Biochemist: The target is a head-tail connector protein from an uncultured Alistipes species: MMETPTPAFVTLTQLKRQCNVDYDDDDETLLAMGAAAEDTVIRMTNRPVAELVEAGDGRLPASLAQAVLILAGGFYAKREPDATLADVEWLIRPWQAI

The starting antibody Fv, numbered sequentially along each chain, is: VH: QVQLVQSGAEVKKPGSSVKVSCKASGGVSDDEGPSWVRQAPGQGLEWMGGIIPINGVLNYAQKFQGRVTITADESTSTAYMELSSLRSEDTAVYYCARELLGTRSFRFWGQGTLVTVSS VL: DIVMTQSPDSLAVSLGERATINCKSSQSLLDKKYQINRLAWYQQKPGQPPKLLIYWASIRKSGVPDRFSGSGSGTDFTLTISSLQAEDVAVYYCQQTYSTPRTFGQGTKVEIK

A model of the two together, with the target as the first chain:
């Protein structure tokens, strides 16, 4: 790990918009929380990420991308790593493998 | 549905500069931050640099150090690439291209801008 | 920088026959976090910009015909056109997307024999 963790499928601009941030001081924090949210959402699907991206035609499917942003927003609002998974489960569930 | 429309062809003298524009239209894209790729006549593709979509950070290929400046104007959805100290070997078609987020692969390409450098 | 080398430089194939293009990188393109290979394939016809065919080495972009497939892992990759059509005459490029600077292979010209 050479750099601040960054997400692969959501952008700093999207994270700032989600969190209603219009300044740069929290850029690294937002990226790190976005990366943590993304890892959590992808892991909850229990599917290889390649399958998710193929289904989204090169993007993370829209409900999963929204789940990442919502979860990251919760992390940012409370600055708690374990915040609010229940808030996004309904977005992830259609993509979960049993 | 995203379209990238570039400025028109240019003829430049050695030592001068060129600024190529790339306007995004046709929808809202999560895949921000165009890259710039050039292609000399009869040659392959060469990445020059770009705005990394994830964090907005500019990155330049070392070959173009100090000669290329990439900027963007959010209000007009237009990105710019300026190449200075032009040489005859800079004659090429210059493309802007946008990544499909997550793949780092260029899904959307401008039509290309021919820049000819001759005395 | 990661050097991308394609072979052959040009290829002539009869209509309906298989075309195979190889691409080799100077280092592994395997992204271990996602267990995917960060390699793309593009098609470019004269006077046109490149068109994305395949990303992550093997995933076909929507709208790309099934006859195009990508395979390989690590440093060795292949683009296969299973039944060449007239509209497939183009130059094909591989590109590594593992790191910056993004780098392309030199291109492979495919023609009808």

Structural biologist: Every structure and binding effect here is computed rather than measured.

Biochemist: What does VH L101Y do?

Structural biologist: Predicted binding is much weaker. VH Leu101, in CDR-H3, rests against the target's Phe9 and Thr11. With tyrosine the complex cannot be placed reliably, so I can only infer that the ring is too bulky. The starting design remains the parent.

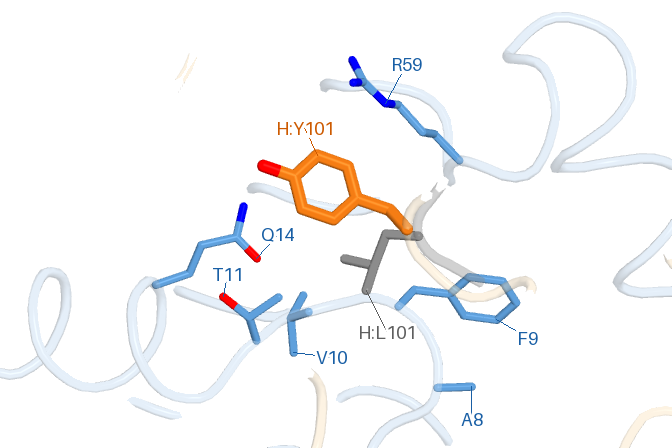
VH L101Y near target Phe9, Val10 and Thr11, with the old side chain gray, the new one orange and target residues blue. Dashes in these pictures mark polar contacts in a single prediction; some don't hold up in repeat predictions, and the text doesn't count them.

Biochemist: And VH S105E, in the same loop?

Structural biologist: The calculation strongly favors it, and it becomes the parent. Neither serine nor glutamate makes a lasting contact with the target. VH Arg107 gains a hydrogen bond to the backbone of target Asp57, while VH Asn55 leaves target Leu31 and VL Tyr34 leaves target Phe9. The effect may be indirect, since these contacts hardly explain its size.

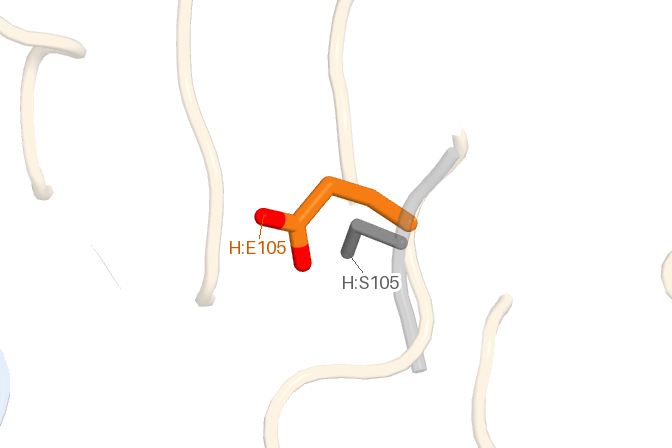
VH S105E, with no target residue close enough to show.

Biochemist: What about VL Y34Q with VL K61R?

Structural biologist: That design is inferior by the score. VL Tyr34, in CDR-L1, lies against target Ala8 and Val49, and glutamine keeps only Val49. VL position 61 just grazes target Asp57 as either lysine or arginine. Losing the ring's broad nonpolar face is a plausible cause, though the edits aren't separated.

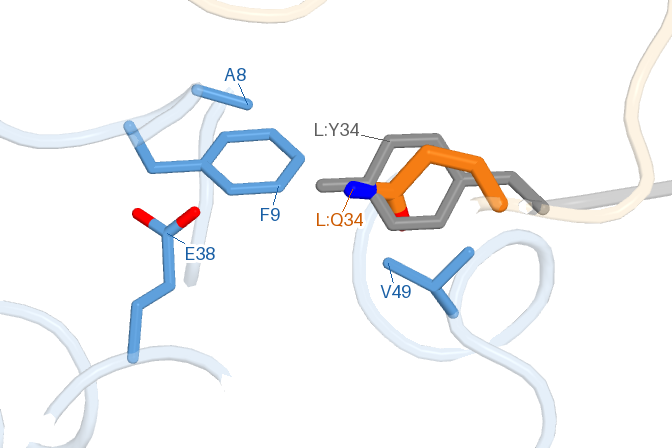
VL Y34Q near target Ala8, Phe9, Glu38 and Val49.

Biochemist: Suppose VL Y34Q comes with VL S62G instead?

Structural biologist: Predicted binding is far weaker than the parent's. Here VL Gln34 has no stable contact, and VL Lys33 loses its salt bridge to target Asp39. In CDR-L2, VL Ser62 touches target Asp57 and hydrogen-bonds to it through the backbone, whereas glycine bonds to target Glu54. Both loops seem disturbed, so neither edit takes the blame alone.

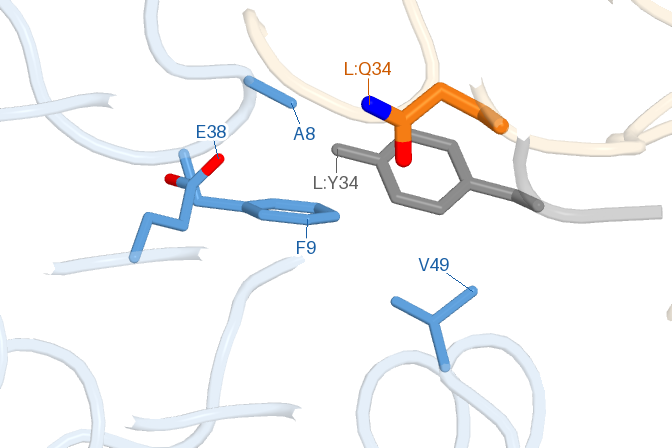
VL Y34Q with target Ala8, Phe9, Glu38 and Val49.

Biochemist: How do VH D31Q and VH I54P fare?

Structural biologist: They are level with the parent by the score, and aren't kept. VH Asp31 has no persistent contact in this parent, and glutamine only brushes target Thr11 and Arg59. VH Ile54, in CDR-H2, touches target Thr6 and Ala8 and forms a backbone hydrogen bond with target Leu12. Proline, which lacks an amide hydrogen, retains only Thr6. New contacts from VH Leu101 to target Ala8 and VL Tyr55 to target Asp57 may compensate.

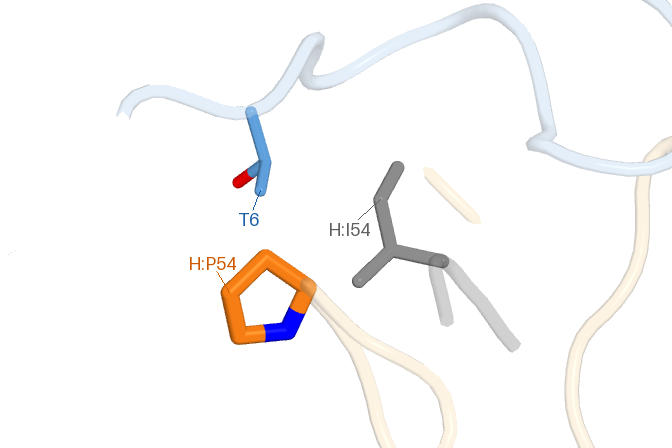
VH I54P beside target Thr6, with the old binder superimposed on the new pose.

Biochemist: What happens with VH L101G?

Structural biologist: The calculation disfavors it. Leucine covers target Phe9, Val10 and Thr11, while glycine scarcely reaches Thr11. Its neighbors suffer too: VH Leu100 leaves target Gly58, and VH Gly102 loses its backbone hydrogen bond to target Ala8. VH Ile54 and VL Tyr34 pick up Phe9, but apparently cannot replace a side chain here.

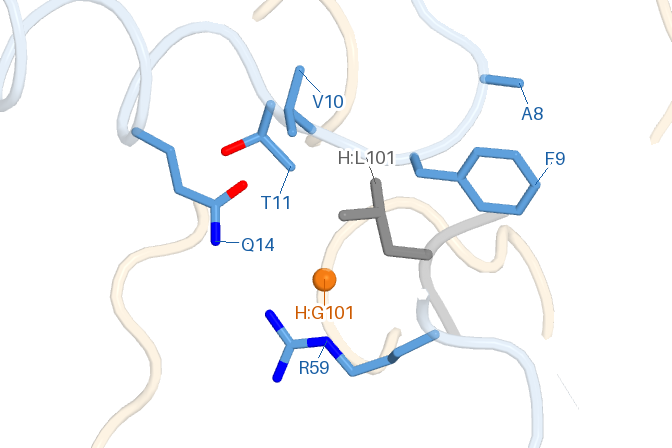
VH L101G near target Phe9, Val10 and Thr11.

Biochemist: And VH E32L, in CDR-H1?

Structural biologist: Predicted binding is about the same, so the parent stays. Glutamate hydrogen-bonds to target Thr13, and leucine makes no regular contact. That bond seems to add little, as is common when water competes for the same groups.

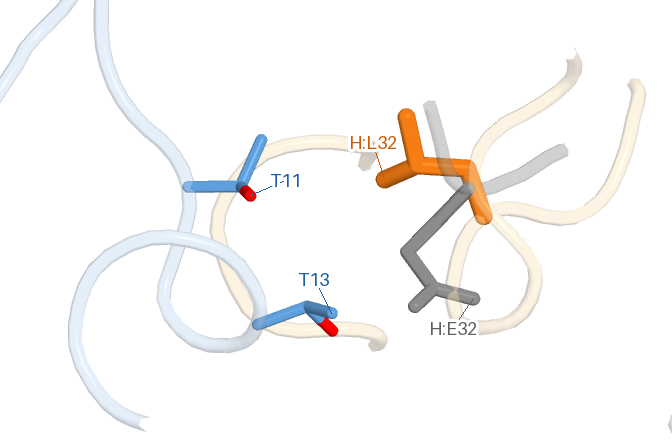
VH E32L near target Thr11 and Thr13.

Biochemist: What does VH L101V give?

Structural biologist: A design that is superior by the score, and the new parent. Valine gives up target Val10 but holds Phe9 and Thr11, and VL Tyr55 now presses against target Asp57. Given the tyrosine and glycine results, I infer that this spot suits a compact hydrophobic group. Valine's branching near the backbone may also steady the loop.

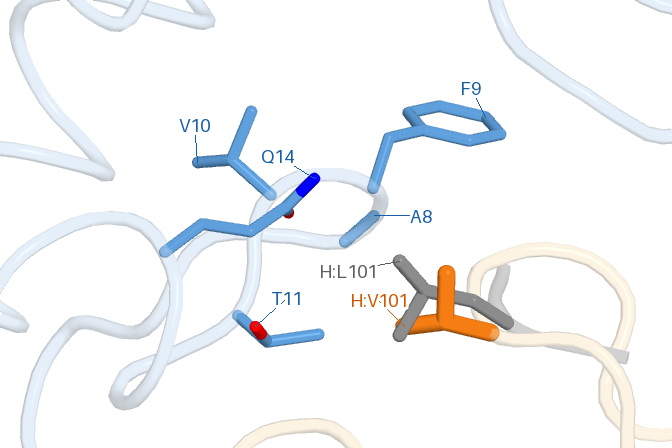
VH L101V with target Phe9, Val10 and Thr11.

Biochemist: How about VH I52L?

Structural biologist: The calculation is indifferent, and the edit isn't kept. Neither isomer engages the target from this CDR-H2 position, so there is little to gain or lose.

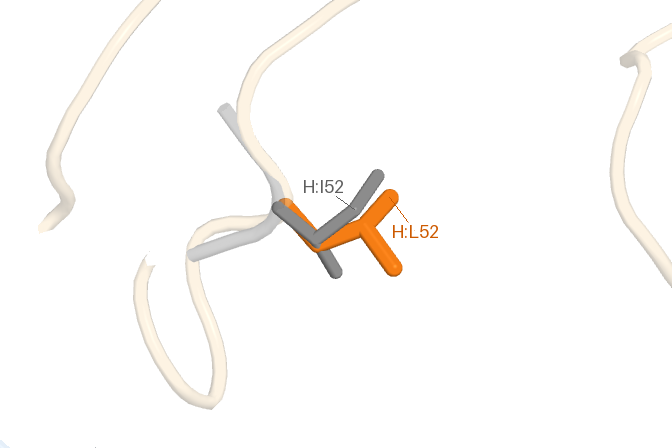
VH I52L, with no target residue near enough to draw.

Biochemist: And VH V101T together with VL Y34R?

Structural biologist: Predicted binding is weaker. Threonine touches target Phe9 and Thr11 just as valine does, but swaps a methyl for a hydroxyl. Arginine keeps target Ala8 and loses Val49, and VL Tyr55 slips off target Asp57. Both edits add polarity against partly nonpolar surfaces, and either could be responsible.

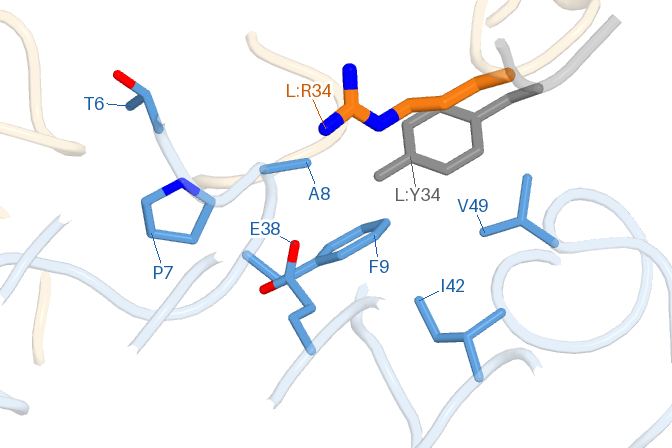
VL Y34R among target Ala8, Phe9, Glu38 and Val49.

Biochemist: What comes of VH I54L with VH T103Q?

Structural biologist: By the score, it is far inferior. Leucine touches only target Thr6, giving up isoleucine's contacts with Pro7 and Ala8 and the backbone bond to Leu12. Glutamine stays against target Gly58, like threonine, and adds a hydrogen bond to its backbone. VH Arg104 gains a salt bridge to target Glu3, but VH Val101 loses target Phe9, and CDR-H1 loses target Thr13 and Gln14. The pair seems to shift the fit, for which new polar bonds don't compensate.

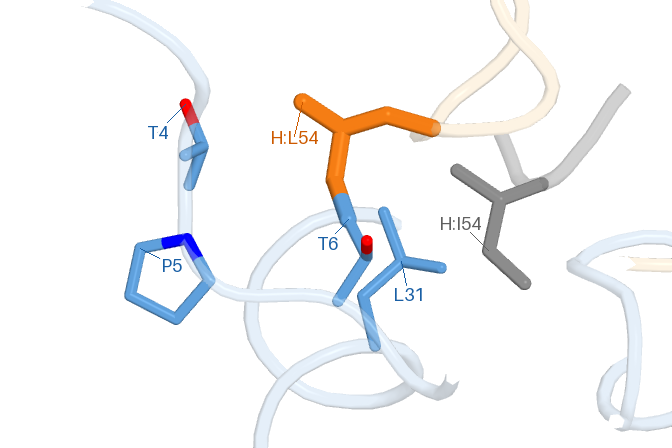
VH I54L near target Thr4, Pro5, Thr6 and Leu31, with the old binder overlaid on the new pose.

Biochemist: What about VH S29L, in CDR-H1?

Structural biologist: Predicted binding hardly moves, and the parent stands. Both residues hydrogen-bond to target Arg17 through their backbone, which any side chain could in principle allow. VH Asp30 and Asp31 gain contacts with target Thr11, to no evident benefit.

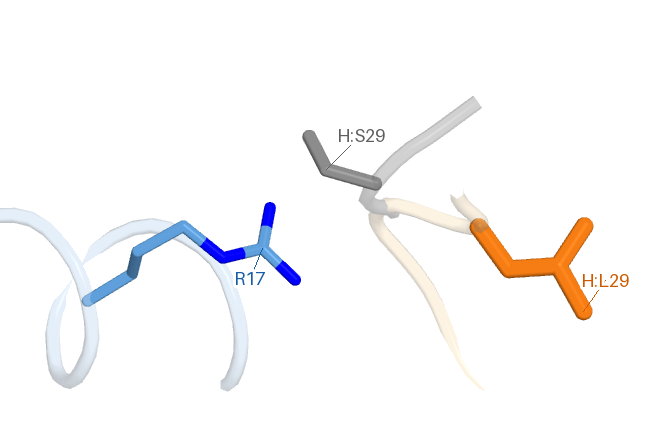
VH S29L beside target Arg17.

Biochemist: And VH S29Q with VH D30Y?

Structural biologist: The score shows a tie, so neither is kept. Glutamine trades the bond to target Arg17 for glancing contacts with it and Thr13. Tyrosine loses aspartate's contact with target Gln14. This edge of the interface appears forgiving.

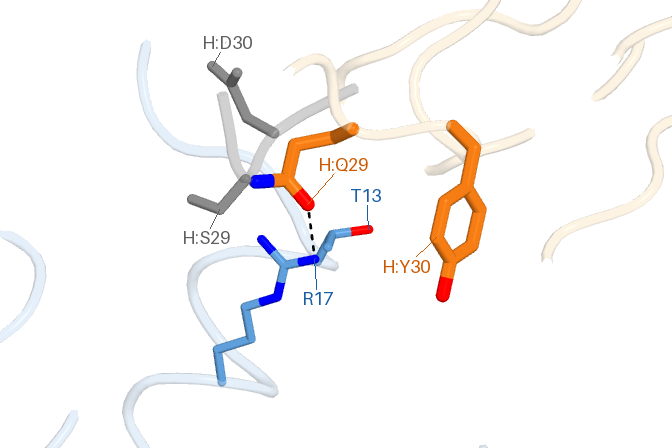
VH S29Q and VH D30Y near target Thr13 and Arg17, with the old binder placed on the new pose.

Biochemist: What does VL S62K do?

Structural biologist: It is neither favored nor disfavored, and the parent is unchanged. Lysine preserves serine's backbone hydrogen bond and packing with target Asp57. Despite the opposite charges, no salt bridge appears.

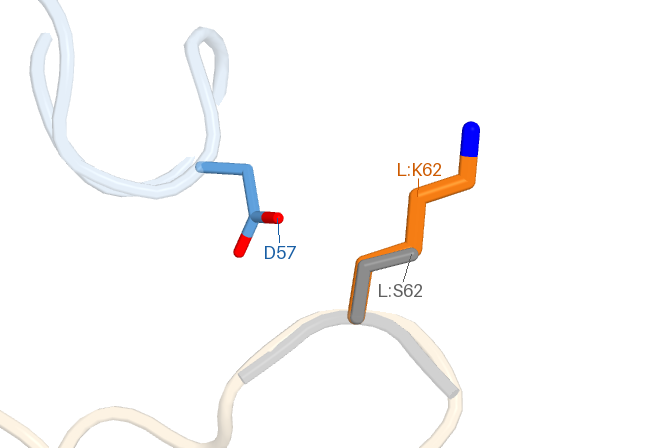
VL S62K beside target Asp57.

Biochemist: And VH S29W?

Structural biologist: Predicted binding again matches the parent's, so it isn't adopted. Tryptophan loses the bond to target Arg17, while VH Asp30 leaves target Gln14 and VH Glu32 leaves target Thr13. VH Asp31 instead hydrogen-bonds to target Thr11 and Thr13. The loop seems able to exchange one set of polar contacts for another.

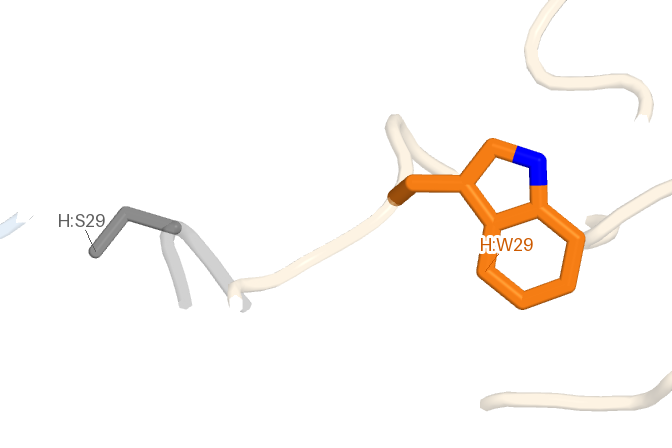
VH S29W, with no target residue within drawing distance.

Biochemist: How does VH I54V with VL T100L fare?

Structural biologist: The calculation favors it, and it becomes the parent. Valine drops target Ala8 but keeps Pro7 and the backbone bond to Leu12. VL position 100, in CDR-L3, has no sustained contact before or after. VH Asp30 gains target Thr13 and a backbone hydrogen bond to Thr11, and VH Glu32 exchanges Thr13 for a salt bridge with target Arg59. The smaller valine may let CDR-H1 settle better, but neither edit is isolated.

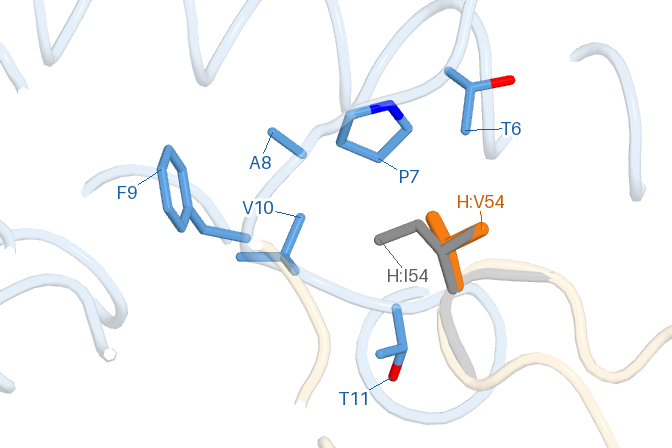
VH I54V alongside target residues Thr6 through Thr11.

Biochemist: What about VH T103R with VH R107Q?

Structural biologist: Predicted binding is much weaker. The new arginine keeps threonine's contact with target Gly58 and adds a hydrogen bond to its backbone. Glutamine, however, loses both the salt bridge and the hydrogen bond that VH Arg107 makes with target Asp57. VL Tyr55 also loses its bond to Asp57, and VH Leu100 leaves Gly58. Removing that charge partner probably hurts, though crowding at VH 103 could too.

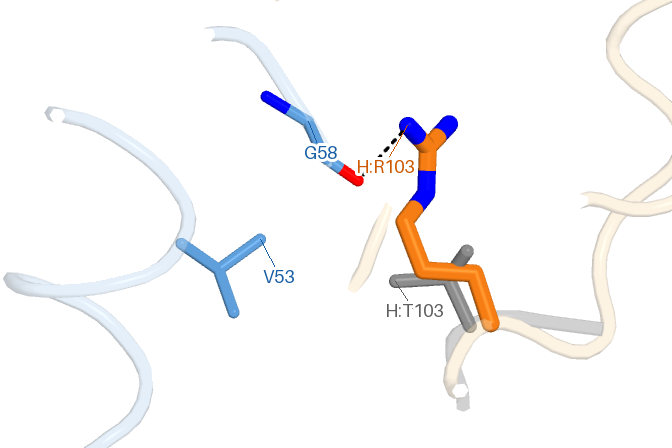
VH T103R near target Val53 and Gly58.

Biochemist: And VH S29N with VL Y34S?

Structural biologist: The calculation strongly disfavors the pair. Serine loses all of VL Tyr34's packing on target Ala8, Phe9 and Val49. VH Ser29 only skims target Arg59, and asparagine makes no firm contact, but neighboring VH Asp30 loses target Thr11, Thr13 and Arg17. Since VH 29 tolerates other replacements, I suspect the missing ring, although asparagine may contribute.

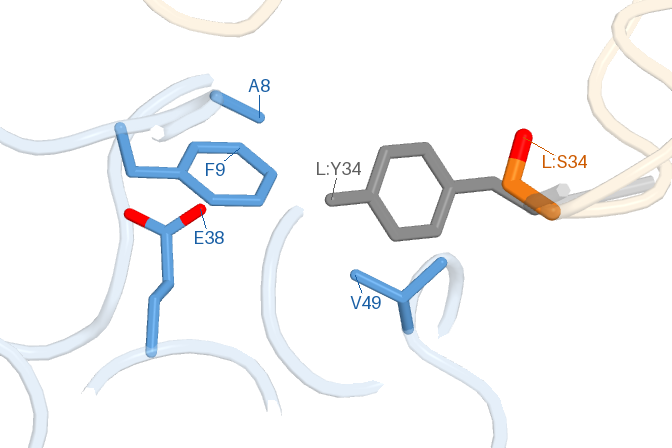
VL Y34S near target Ala8, Phe9, Glu38 and Val49.

Biochemist: Which design is best overall?

Structural biologist: The one carrying VH I54V, L101V and S105E with VL T100L. It is far superior to the start by the score, and its interface is modelled with confidence. Its sequence is: VH: QVQLVQSGAEVKKPGSSVKVSCKASGGVSDDEGPSWVRQAPGQGLEWMGGIIPVNGVLNYAQKFQGRVTITADESTSTAYMELSSLRSEDTAVYYCARELVGTREFRFWGQGTLVTVSS VL: DIVMTQSPDSLAVSLGERATINCKSSQSLLDKKYQINRLAWYQQKPGQPPKLLIYWASIRKSGVPDRFSGSGSGTDFTLTISSLQAEDVAVYYCQQTYSLPRTFGQGTKVEIK

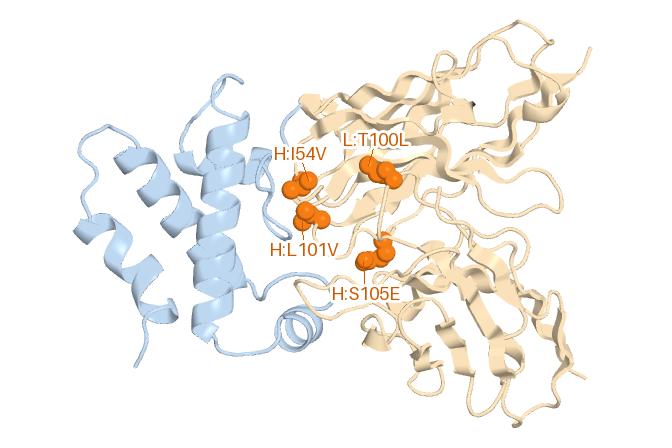
The final complex, with the target pale blue, the binder pale orange and side chains that differ from the start as orange spheres.

Biochemist: So what does this target want from a binder?

Structural biologist: The predictions favor nonpolar cover around target Phe9 and Val49: a compact valine at VH 101, with the aromatic rings of VL Tyr34 and Trp56. They favor a small branched residue at VH 54, retaining the backbone bond to target Leu12. Target Asp57 and Gly58 are held by VH Arg107, Leu100 and Thr103 with VL Tyr55 and Ser62. Acidic CDR-H1 residues meet target Arg17 and Arg59, though that loop tolerates change. Glutamate is preferred at VH 105 despite making no direct contact.

The predictions argue against tyrosine or glycine at VH 101. With less certainty, because those edits come in pairs, they also argue against replacing VL Tyr34, removing the charge of VH Arg107 or putting a long side chain at VH 103.